# Swapping residues in a nanobody against a hotdog fold thioesterase

The nanobody covers a patch of its target where strands, a helix and loops meet, and where oily side chains sit among acidic ones. The target is a hotdog fold thioesterase from Lentibacter, and the chain shown may be only one domain of it.

Target sequence: MTLAKDLFDQDQMMQLLGASIIRQVEGCVELEMMVTERMVQKHGTCQGGALFTLADAAFGISANCAGREAVSQHCSITYLRPAHLGEVVVASVSLRTTVGRTSIYDVSLSTEAGGLVAEFRGVARALSK

Starting nanobody: QVKLQESGGGLVQPGGSLRLSCASSVPVSSLYRMGWYRQAPGKQRELVAGIAQDGHTDYADSVKGRFTISRDDAKNTVFLQMNSLTTEDTAVYYCNARVKVDGYTYRYWGQGTQVTVSS

Predicted structure:
Amino acid sequence: MTLAKDLFDQDQMMQLLGASIIRQVEGCVELEMMVTERMVQKHGTCQGGALFTLADAAFGISANCAGREAVSQHCSITYLRPAHLGEVVVASVSLRTTVGRTSIYDVSLSTEAGGLVAEFRGVARALSK
Amino acid sequence: QVKLQESGGGLVQPGGSLRLSCASSVPVSSLYRMGWYRQAPGKQRELVAGIAQDGHTDYADSVKGRFTISRDDAKNTVFLQMNSLTTEDTAVYYCNARVKVDGYTYRYWGQGTQVTVSS
Repeated sequence: MTLAKDLFDQDQMMQLLGASIIRQVEGCVELEMMVTERMVQKHGTCQGGALFTLADAAFGISANCAGREAVSQHCSITYLRPAHLGEVVVASVSLRTTVGRTSIYDVSLSTEAGGLVAEFRGVARALSK
Repeated sequence: QVKLQESGGGLVQPGGSLRLSCASSVPVSSLYRMGWYRQAPGKQRELVAGIAQDGHTDYADSVKGRFTISRDDAKNTVFLQMNSLTTEDTAVYYCNARVKVDGYTYRYWGQGTQVTVSS
């Protein structure tokens, strides 16, 4: 069992969202979730908070698989188009840069039918040098 | 270990219809999601239509109103009804299944079936 799987399993919000791991590449995870009725607002669009939660988990797991325990320092998200009921949203993480104890990750949220839904940036701070 | 077998492709004139079938080696009702994808020469594979385990469907914008995905649990088969076909629909069509096991998603592909729309 990998560290990423352990971190994912401990995150009860991932179970609440019905998320799953697609893969892990060079320490970064790719997660997905299906947009359910409990996530949608009027007109069947996914709550931004659910999208943020998926991206934040993908970011946090990836940051903590980089060899040092890390905490979130700052997160931002830009919503670009809606995700709809029944669609699958994929969160794909990439490491942007690491300087000292600070690492910056990008997370792209997309659907296969609609393309890019949101861009997320997370700043992680390692607890040790 | 999900085996998928597509059928129903062929040559059809613009404006015509085809129905694609995808037979599954496991109950389709147990699959997290199934979908149809297509790949035209020189292009990336793209989603055409998807159906979730609970029956919700989604479609690429280019096929909305013309294509319908459906599932027959008794036959372990997913279908793609394609109406009002145009030359832009010419591609190899692939069936895909997603399975969730122990917190992971796994994807399985069929070998594809050719659809050619020409006059």

Residues are numbered sequentially along each chain, not by an antibody scheme. On the target, the starting nanobody meets K5 in a helix, S20, I21, E32, M34, E87 and V88 in strands, and G18, L85 and E112 in loops. Its CDR3 does much of the work: R98 and R107 pair with the acids E32 and E112, while G103 and T105 line up with I21.

Everything said here about structure and binding is a model's estimate, presumably reasonable, and none of it has been measured. Each step starts from the baseline, the best design so far, and a swap is carried forward only if the prediction improves.

## 1. T105Q

What happens when T105, late in the binder's CDR3, becomes glutamine? T105 hydrogen-bonds to the target's S20 and E32, packs against E32, and pairs backbone to backbone with I21.

Prediction: the modelled interaction gets much weaker, and the baseline stays. No reliable placement emerges, so there are no new contacts to read. Glutamine is still polar but longer, and the extra length probably fits poorly here.

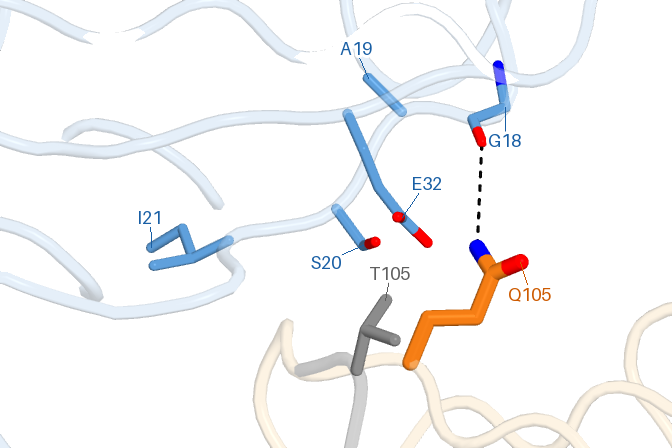
Close-up of T105Q, with the old side chain in gray, the new one in orange and target residues G18, A19, S20, I21 and E32 in blue. Here and below, any dashes link polar atoms that lie close in one sampled model; the text follows the consensus of the predictions, so the two can differ.

## 2. G103L

Can G103, in the middle of CDR3, carry a large oily side chain? The glycine has none, and its one contact is a backbone-to-backbone hydrogen bond with the target's I21.

Prediction: weaker. The model cannot place the leucine variant with confidence. Leucine's bulk is a likely obstacle where glycine took up almost no room.

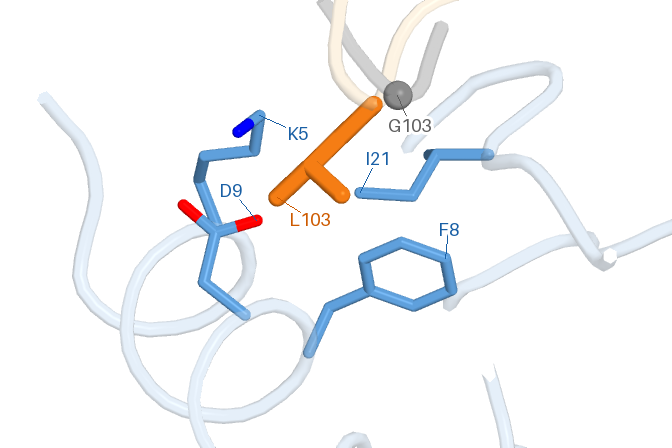
Close-up of G103L laid onto the earlier design's pose, with target residues K5, F8, D9 and I21.

## 3. G103S

What if the same glycine becomes serine, which is small and polar? The backbone bond to I21 is again the contact at stake.

Prediction: the modelled interaction gets stronger, and S103 joins the baseline. The bond to I21 stays, and the serine also packs against the target's F8 and hydrogen-bonds to D9. Elsewhere, D102 loses a backbone hydrogen bond to K5, and R107 loses its salt bridge with E112 but keeps the one with E32. A small hydroxyl probably suits this spot beside an acid.

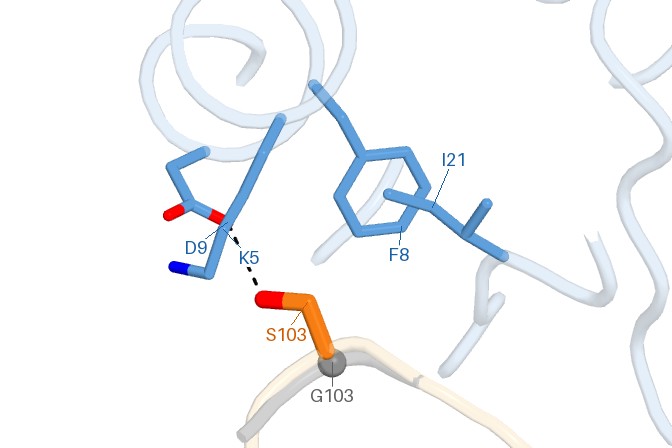
Close-up of G103S, with target residues K5, F8, D9 and I21.

## 4. R98A, S103G and R107N

How much rests on three CDR3 side chains at once? R98 forms salt bridges with the target's E32 and E112, R107 forms one with E32, and S103 touches F8, D9 and I21. This step swaps R98A, S103G and R107N together.

Prediction: much weaker, with no dependable pose. Two positive charges facing acids disappear along with the serine hydroxyl, which plausibly explains the drop, but the step cannot divide the blame.

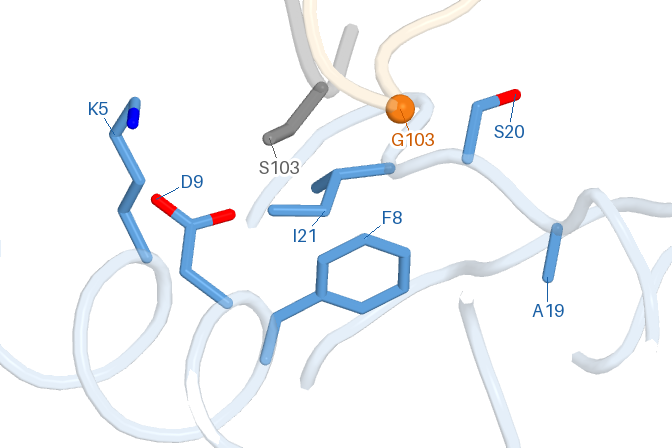
Close-up of S103G laid onto the earlier design's pose, with target residues K5, F8, D9, A19, S20 and I21.

## 5. S103E

Would a longer, acidic side chain do better than S103, which packs on F8 and bonds to D9 and I21?

Prediction: the modelled interaction weakens greatly, and the model finds no trustworthy arrangement. Glutamate is bulkier than serine and brings a negative charge near the target's D9, so both size and charge may count against it.

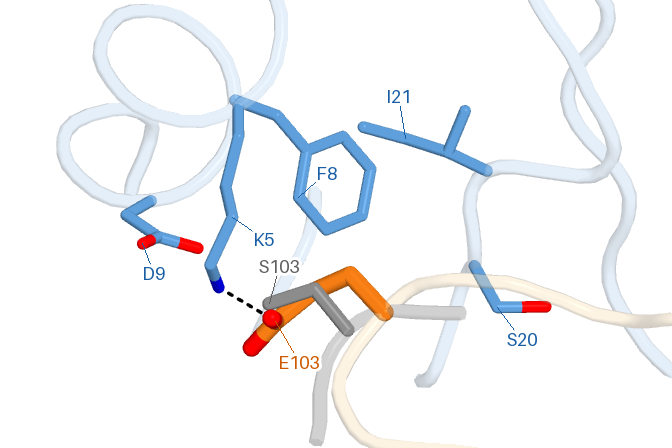
Close-up of S103E, with target residues K5, F8, D9, S20 and I21.

## 6. S103R

If the neighbor is the acid D9, does a positive charge help? S103R replaces the serine that touches F8, D9 and I21 with a long, basic side chain.

Prediction: again much weaker, and the pose is too uncertain to interpret. Opposite charge does not rescue the position, which makes size the likelier problem.

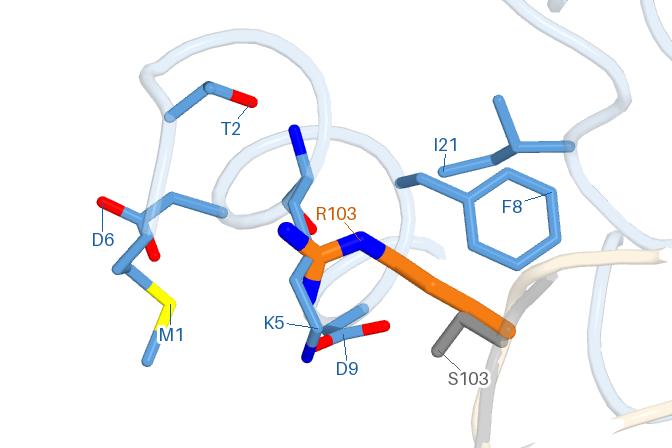
Close-up of S103R laid onto the earlier design's pose, with target residues M1, T2, K5, D6, F8, D9 and I21.

## 7. T105H

Can an aromatic, polar ring replace T105, which bonds to S20, E32 and the backbone of I21?

Prediction: much weaker. The variant gets no settled position on the target. Like glutamine before it, histidine is larger than threonine, and the space beside E32 seems tight.

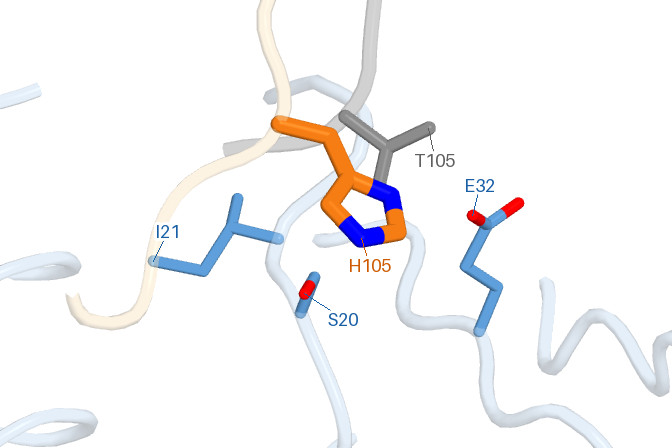
Close-up of T105H, with target residues S20, I21 and E32.

## 8. Y59I, Y104R and R107N

What do three swaps spread over CDR2 and CDR3 do together? Y59 has no steady contact with the target, Y104 packs on K5 and I21, and R107 holds a salt bridge with E32. They become I59, R104 and N107.

Prediction: the modelled interaction gets much weaker, without a convincing pose. R104 would put a positive charge near the target's K5, and N107 gives up a charge facing E32. Either could hurt, and the step does not separate them.

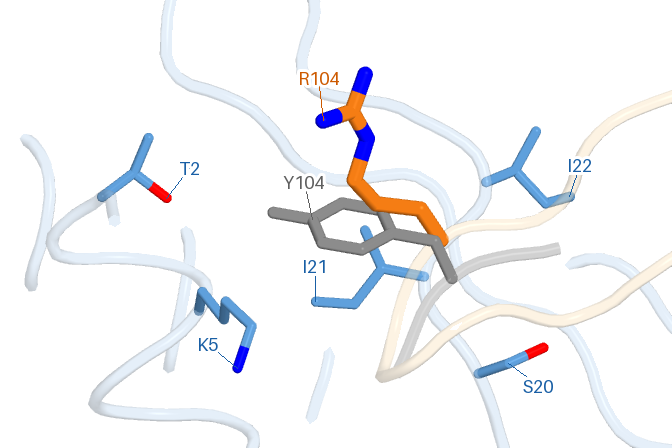
Close-up of Y104R laid onto the earlier design's pose, with target residues T2, K5, S20, I21 and I22.

## 9. R107H

Is the salt bridge from R107 to the target's E32 needed? Here histidine replaces the arginine on its own.

Prediction: essentially unchanged, so the baseline keeps R107. H107 makes no steady contact. Meanwhile R98 gains packing on V88, and K100 loses its packing on S20. R98 can still pair with E32, which may be why so little is lost.

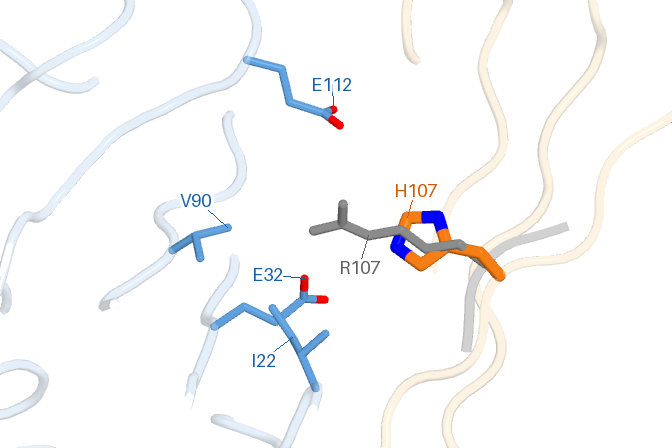
Close-up of R107H, with target residues I22, E32, V90 and E112.

## 10. Y32F, D102L and T105V

What if three polar side chains turn oily? Y32, in CDR1, hydrogen-bonds to the backbone of M34 and packs on its side chain. D102 forms a salt bridge with K5, and T105 bonds to S20, E32 and I21. The swaps are Y32F, D102L and T105V.

Prediction: much weaker, and the model commits to no binding mode. All three lose polar groups that had partners on the target, a likely cause, though not one that can be pinned on a single swap.

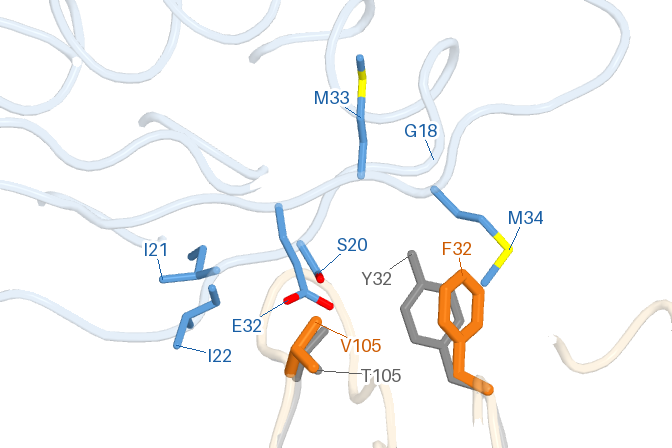
Close-up of Y32F and T105V laid onto the earlier design's pose, with target residues G18, S20, I21, I22, E32, M33 and M34.

## 11. Y32W, R33H and T105S

Can CDR1 be rebuilt while T105 is trimmed? Y32 bonds to the backbone of M34 and packs on that residue. R33 packs on M34 and V88 and bonds to the backbone of G86. T105 bonds to S20, E32 and I21. They become W32, H33 and S105.

Prediction: the modelled interaction gets stronger, and all three swaps enter the baseline. W32 packs on E32, M33, M34 and V88, H33 still packs on M34 and V88, and S105 keeps its bonds to I21 and E32. R107 also packs on I22, while K100 loses S20. Tryptophan's broad aromatic surface probably helps, but the gain belongs to the trio.

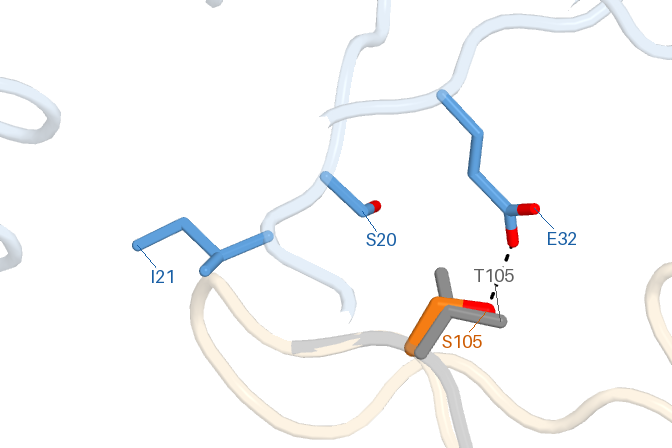
Close-up of T105S, with target residues S20, I21 and E32.

## 12. S105N

Does asparagine, also polar, work in place of S105, which pairs with the backbone of I21 and both bonds to and packs on E32?

Prediction: much weaker. N105 keeps its hydrogen bond to E32 but loses the pairing with I21. K100 gains a bond to the backbone of A19 and R107 a salt bridge with E112, while W32, H33 and Y37 each lose some packing. The larger side chain probably disturbs the strand-like pairing.

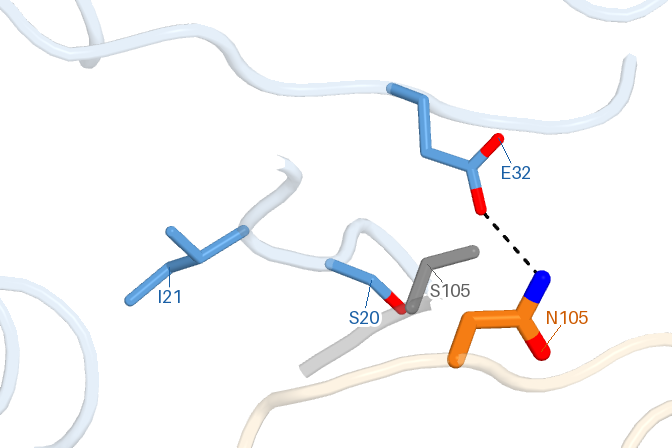
Close-up of S105N, with target residues S20, I21 and E32.

## 13. S105T

With W32 and H33 in place, is threonine better than serine at 105? S105 bonds to I21 and E32 and packs on E32.

Prediction: weaker, so serine stays. T105 keeps all those contacts and adds packing on S20, and R107 trades its packing on I22 for a salt bridge with E112. The contacts do not explain the loss. In this setting, though, the comparison does isolate a preference for serine.

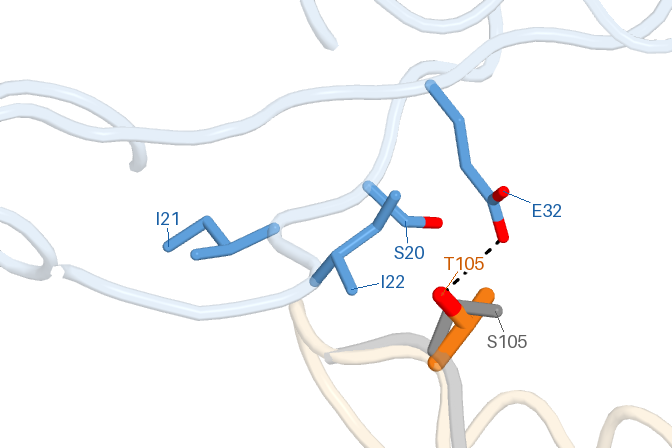
Close-up of S105T, with target residues S20, I21, I22 and E32.

## 14. H56Q, S103D and Y104W

What follows from changing one CDR2 and two CDR3 residues? H56 packs on the target's L85, S103 touches F8, D9 and I21, and Y104 packs on K5 and I21. The swaps are H56Q, S103D and Y104W.

Prediction: the modelled interaction becomes much weaker, and the pose cannot be relied on. D103 would set a negative charge near D9, a plausible source of trouble, but the other two swaps may share the blame.

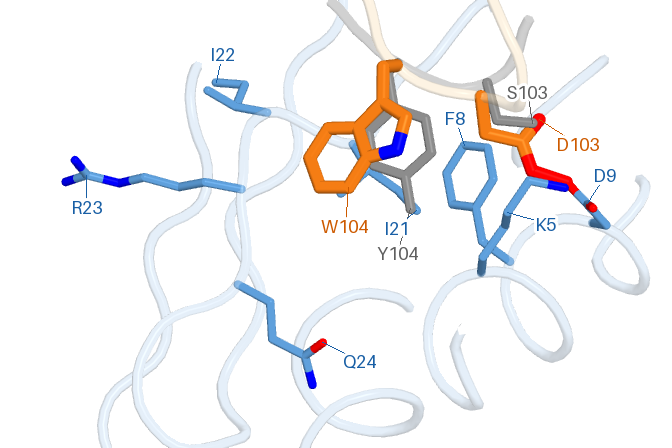
Close-up of S103D and Y104W, with target residues K5, F8, D9, I21, I22, R23 and Q24.

## 15. R98K

Is positive charge alone enough at 98? R98 forms salt bridges with both E32 and E112, and lysine keeps the charge.

Prediction: much weaker. K98 still pairs with E112 and packs on V88, but the salt bridge with E32 is gone. W32 loses V88, and Y37 and L47 lose E112. Arginine's larger charged group probably serves two acids better.

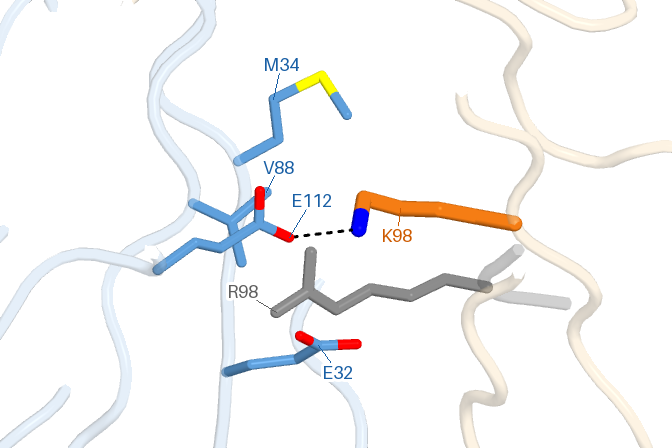
Close-up of R98K, with target residues E32, M34, V88 and E112.

## 16. S103K

Does lysine, slimmer than arginine, suit position 103, where serine meets F8, D9 and I21?

Prediction: much weaker, with the binding mode left unresolved. As with arginine, a positive charge near D9 does not make up for what is probably too long a side chain.

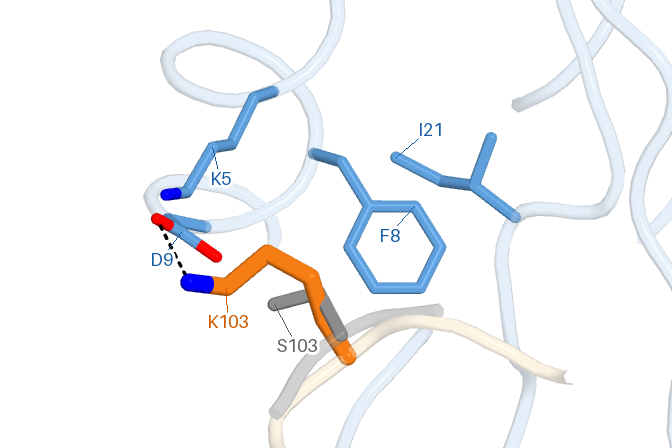
Close-up of S103K, with target residues K5, F8, D9 and I21.

## 17. Y59I

What does isoleucine do at 59 when it comes alone? Y59, in CDR2, only grazes the target's A113.

Prediction: the modelled interaction gets stronger, and I59 joins the baseline. Its own contacts, with E37 and L85, are marginal, but the whole pose shifts. W32 now packs on G18 and gives up E32, M33 and V88, Y37 bonds to the backbone of G86, and L47 packs on L85. The gain may come from this resettling, though the contacts do not show why isoleucine prompts it. The failure in step 8 may therefore lie with the other swaps, although the baseline has changed since.

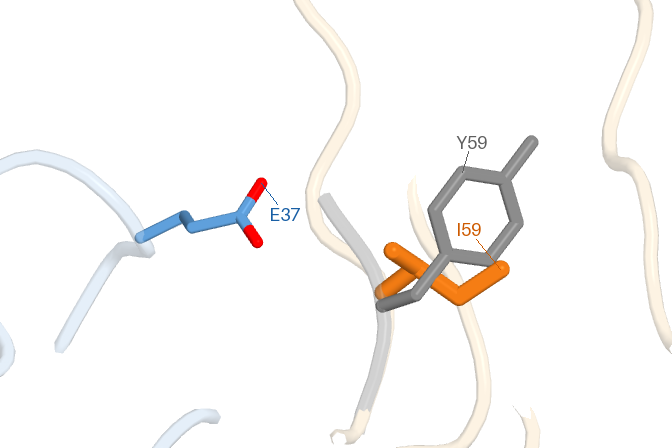
Close-up of Y59I, with the old binder laid onto the new pose and target residue E37.

## 18. K100W

Can a large aromatic ring replace K100 in CDR3, whose side chain bonds to the backbone of G18 and A19?

Prediction: much weaker, and no placement can be trusted. Tryptophan is bulky and lacks lysine's charge, so it probably cannot replace those polar contacts.

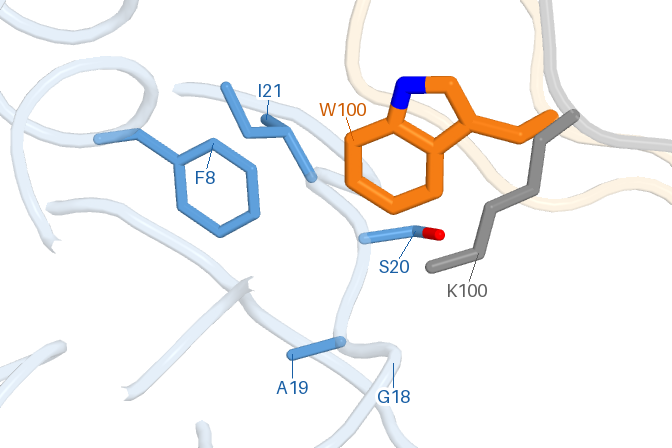
Close-up of K100W laid onto the earlier design's pose, with target residues F8, G18, A19, S20 and I21.

## Which design comes out ahead?

The best design is the one from step 17, carrying Y32W, R33H, Y59I, G103S and T105S. Its modelled interaction is much stronger than that of the starting nanobody.

Best design: QVKLQESGGGLVQPGGSLRLSCASSVPVSSLWHMGWYRQAPGKQRELVAGIAQDGHTDIADSVKGRFTISRDDAKNTVFLQMNSLTTEDTAVYYCNARVKVDSYSYRYWGQGTQVTVSS

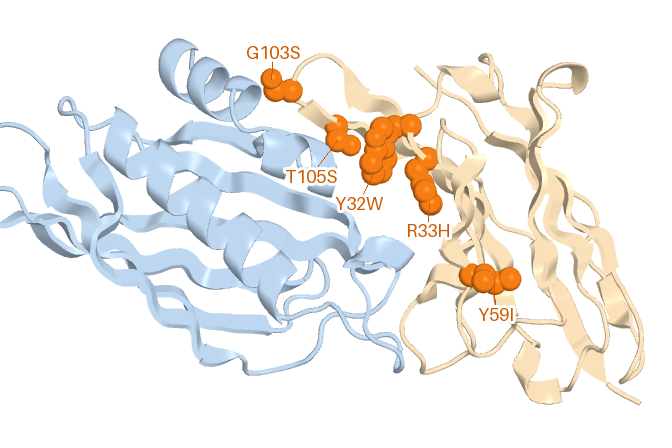
The whole complex, with the target in pale blue, the binder in pale orange and the side chains that differ from the start as orange spheres.

## What does this target want from a binder?

The predictions favor a CDR3 that is small where it runs along I21 and positively charged where it faces the acids. At 103, serine is the best residue tried: it reaches D9, F8 and I21, while leucine, glutamate, arginine and lysine all lose. At 105, serine beats threonine and asparagine in the later background, and glutamine and histidine fail in the earlier one.

Arginine at 98 is favored for E32, and lysine is a poor substitute. R107 looks more forgiving, since histidine alone changes little; asparagine there appears only in failed groups. Lysine at 100 suits the backbone of G18 and A19, and tryptophan does not. D102 pairs with K5 and Y104 packs on M1 and I21, but both were changed only alongside other residues, so their importance is less certain.

In CDR1, W32 and H33 are favored as part of a successful trio, not individually proven. In CDR2, isoleucine at 59 is favored on its own, apparently through a shift in pose. Around it, Y37 and L47 meet G86 and L85, and K64 pairs with E37. D58 bonds to the backbone of E37 yet sits close to that residue's like charge, a possible weakness that no step tests.

What to avoid, on these predictions, is bulk at 103 and 105, and the loss of R98 or K100.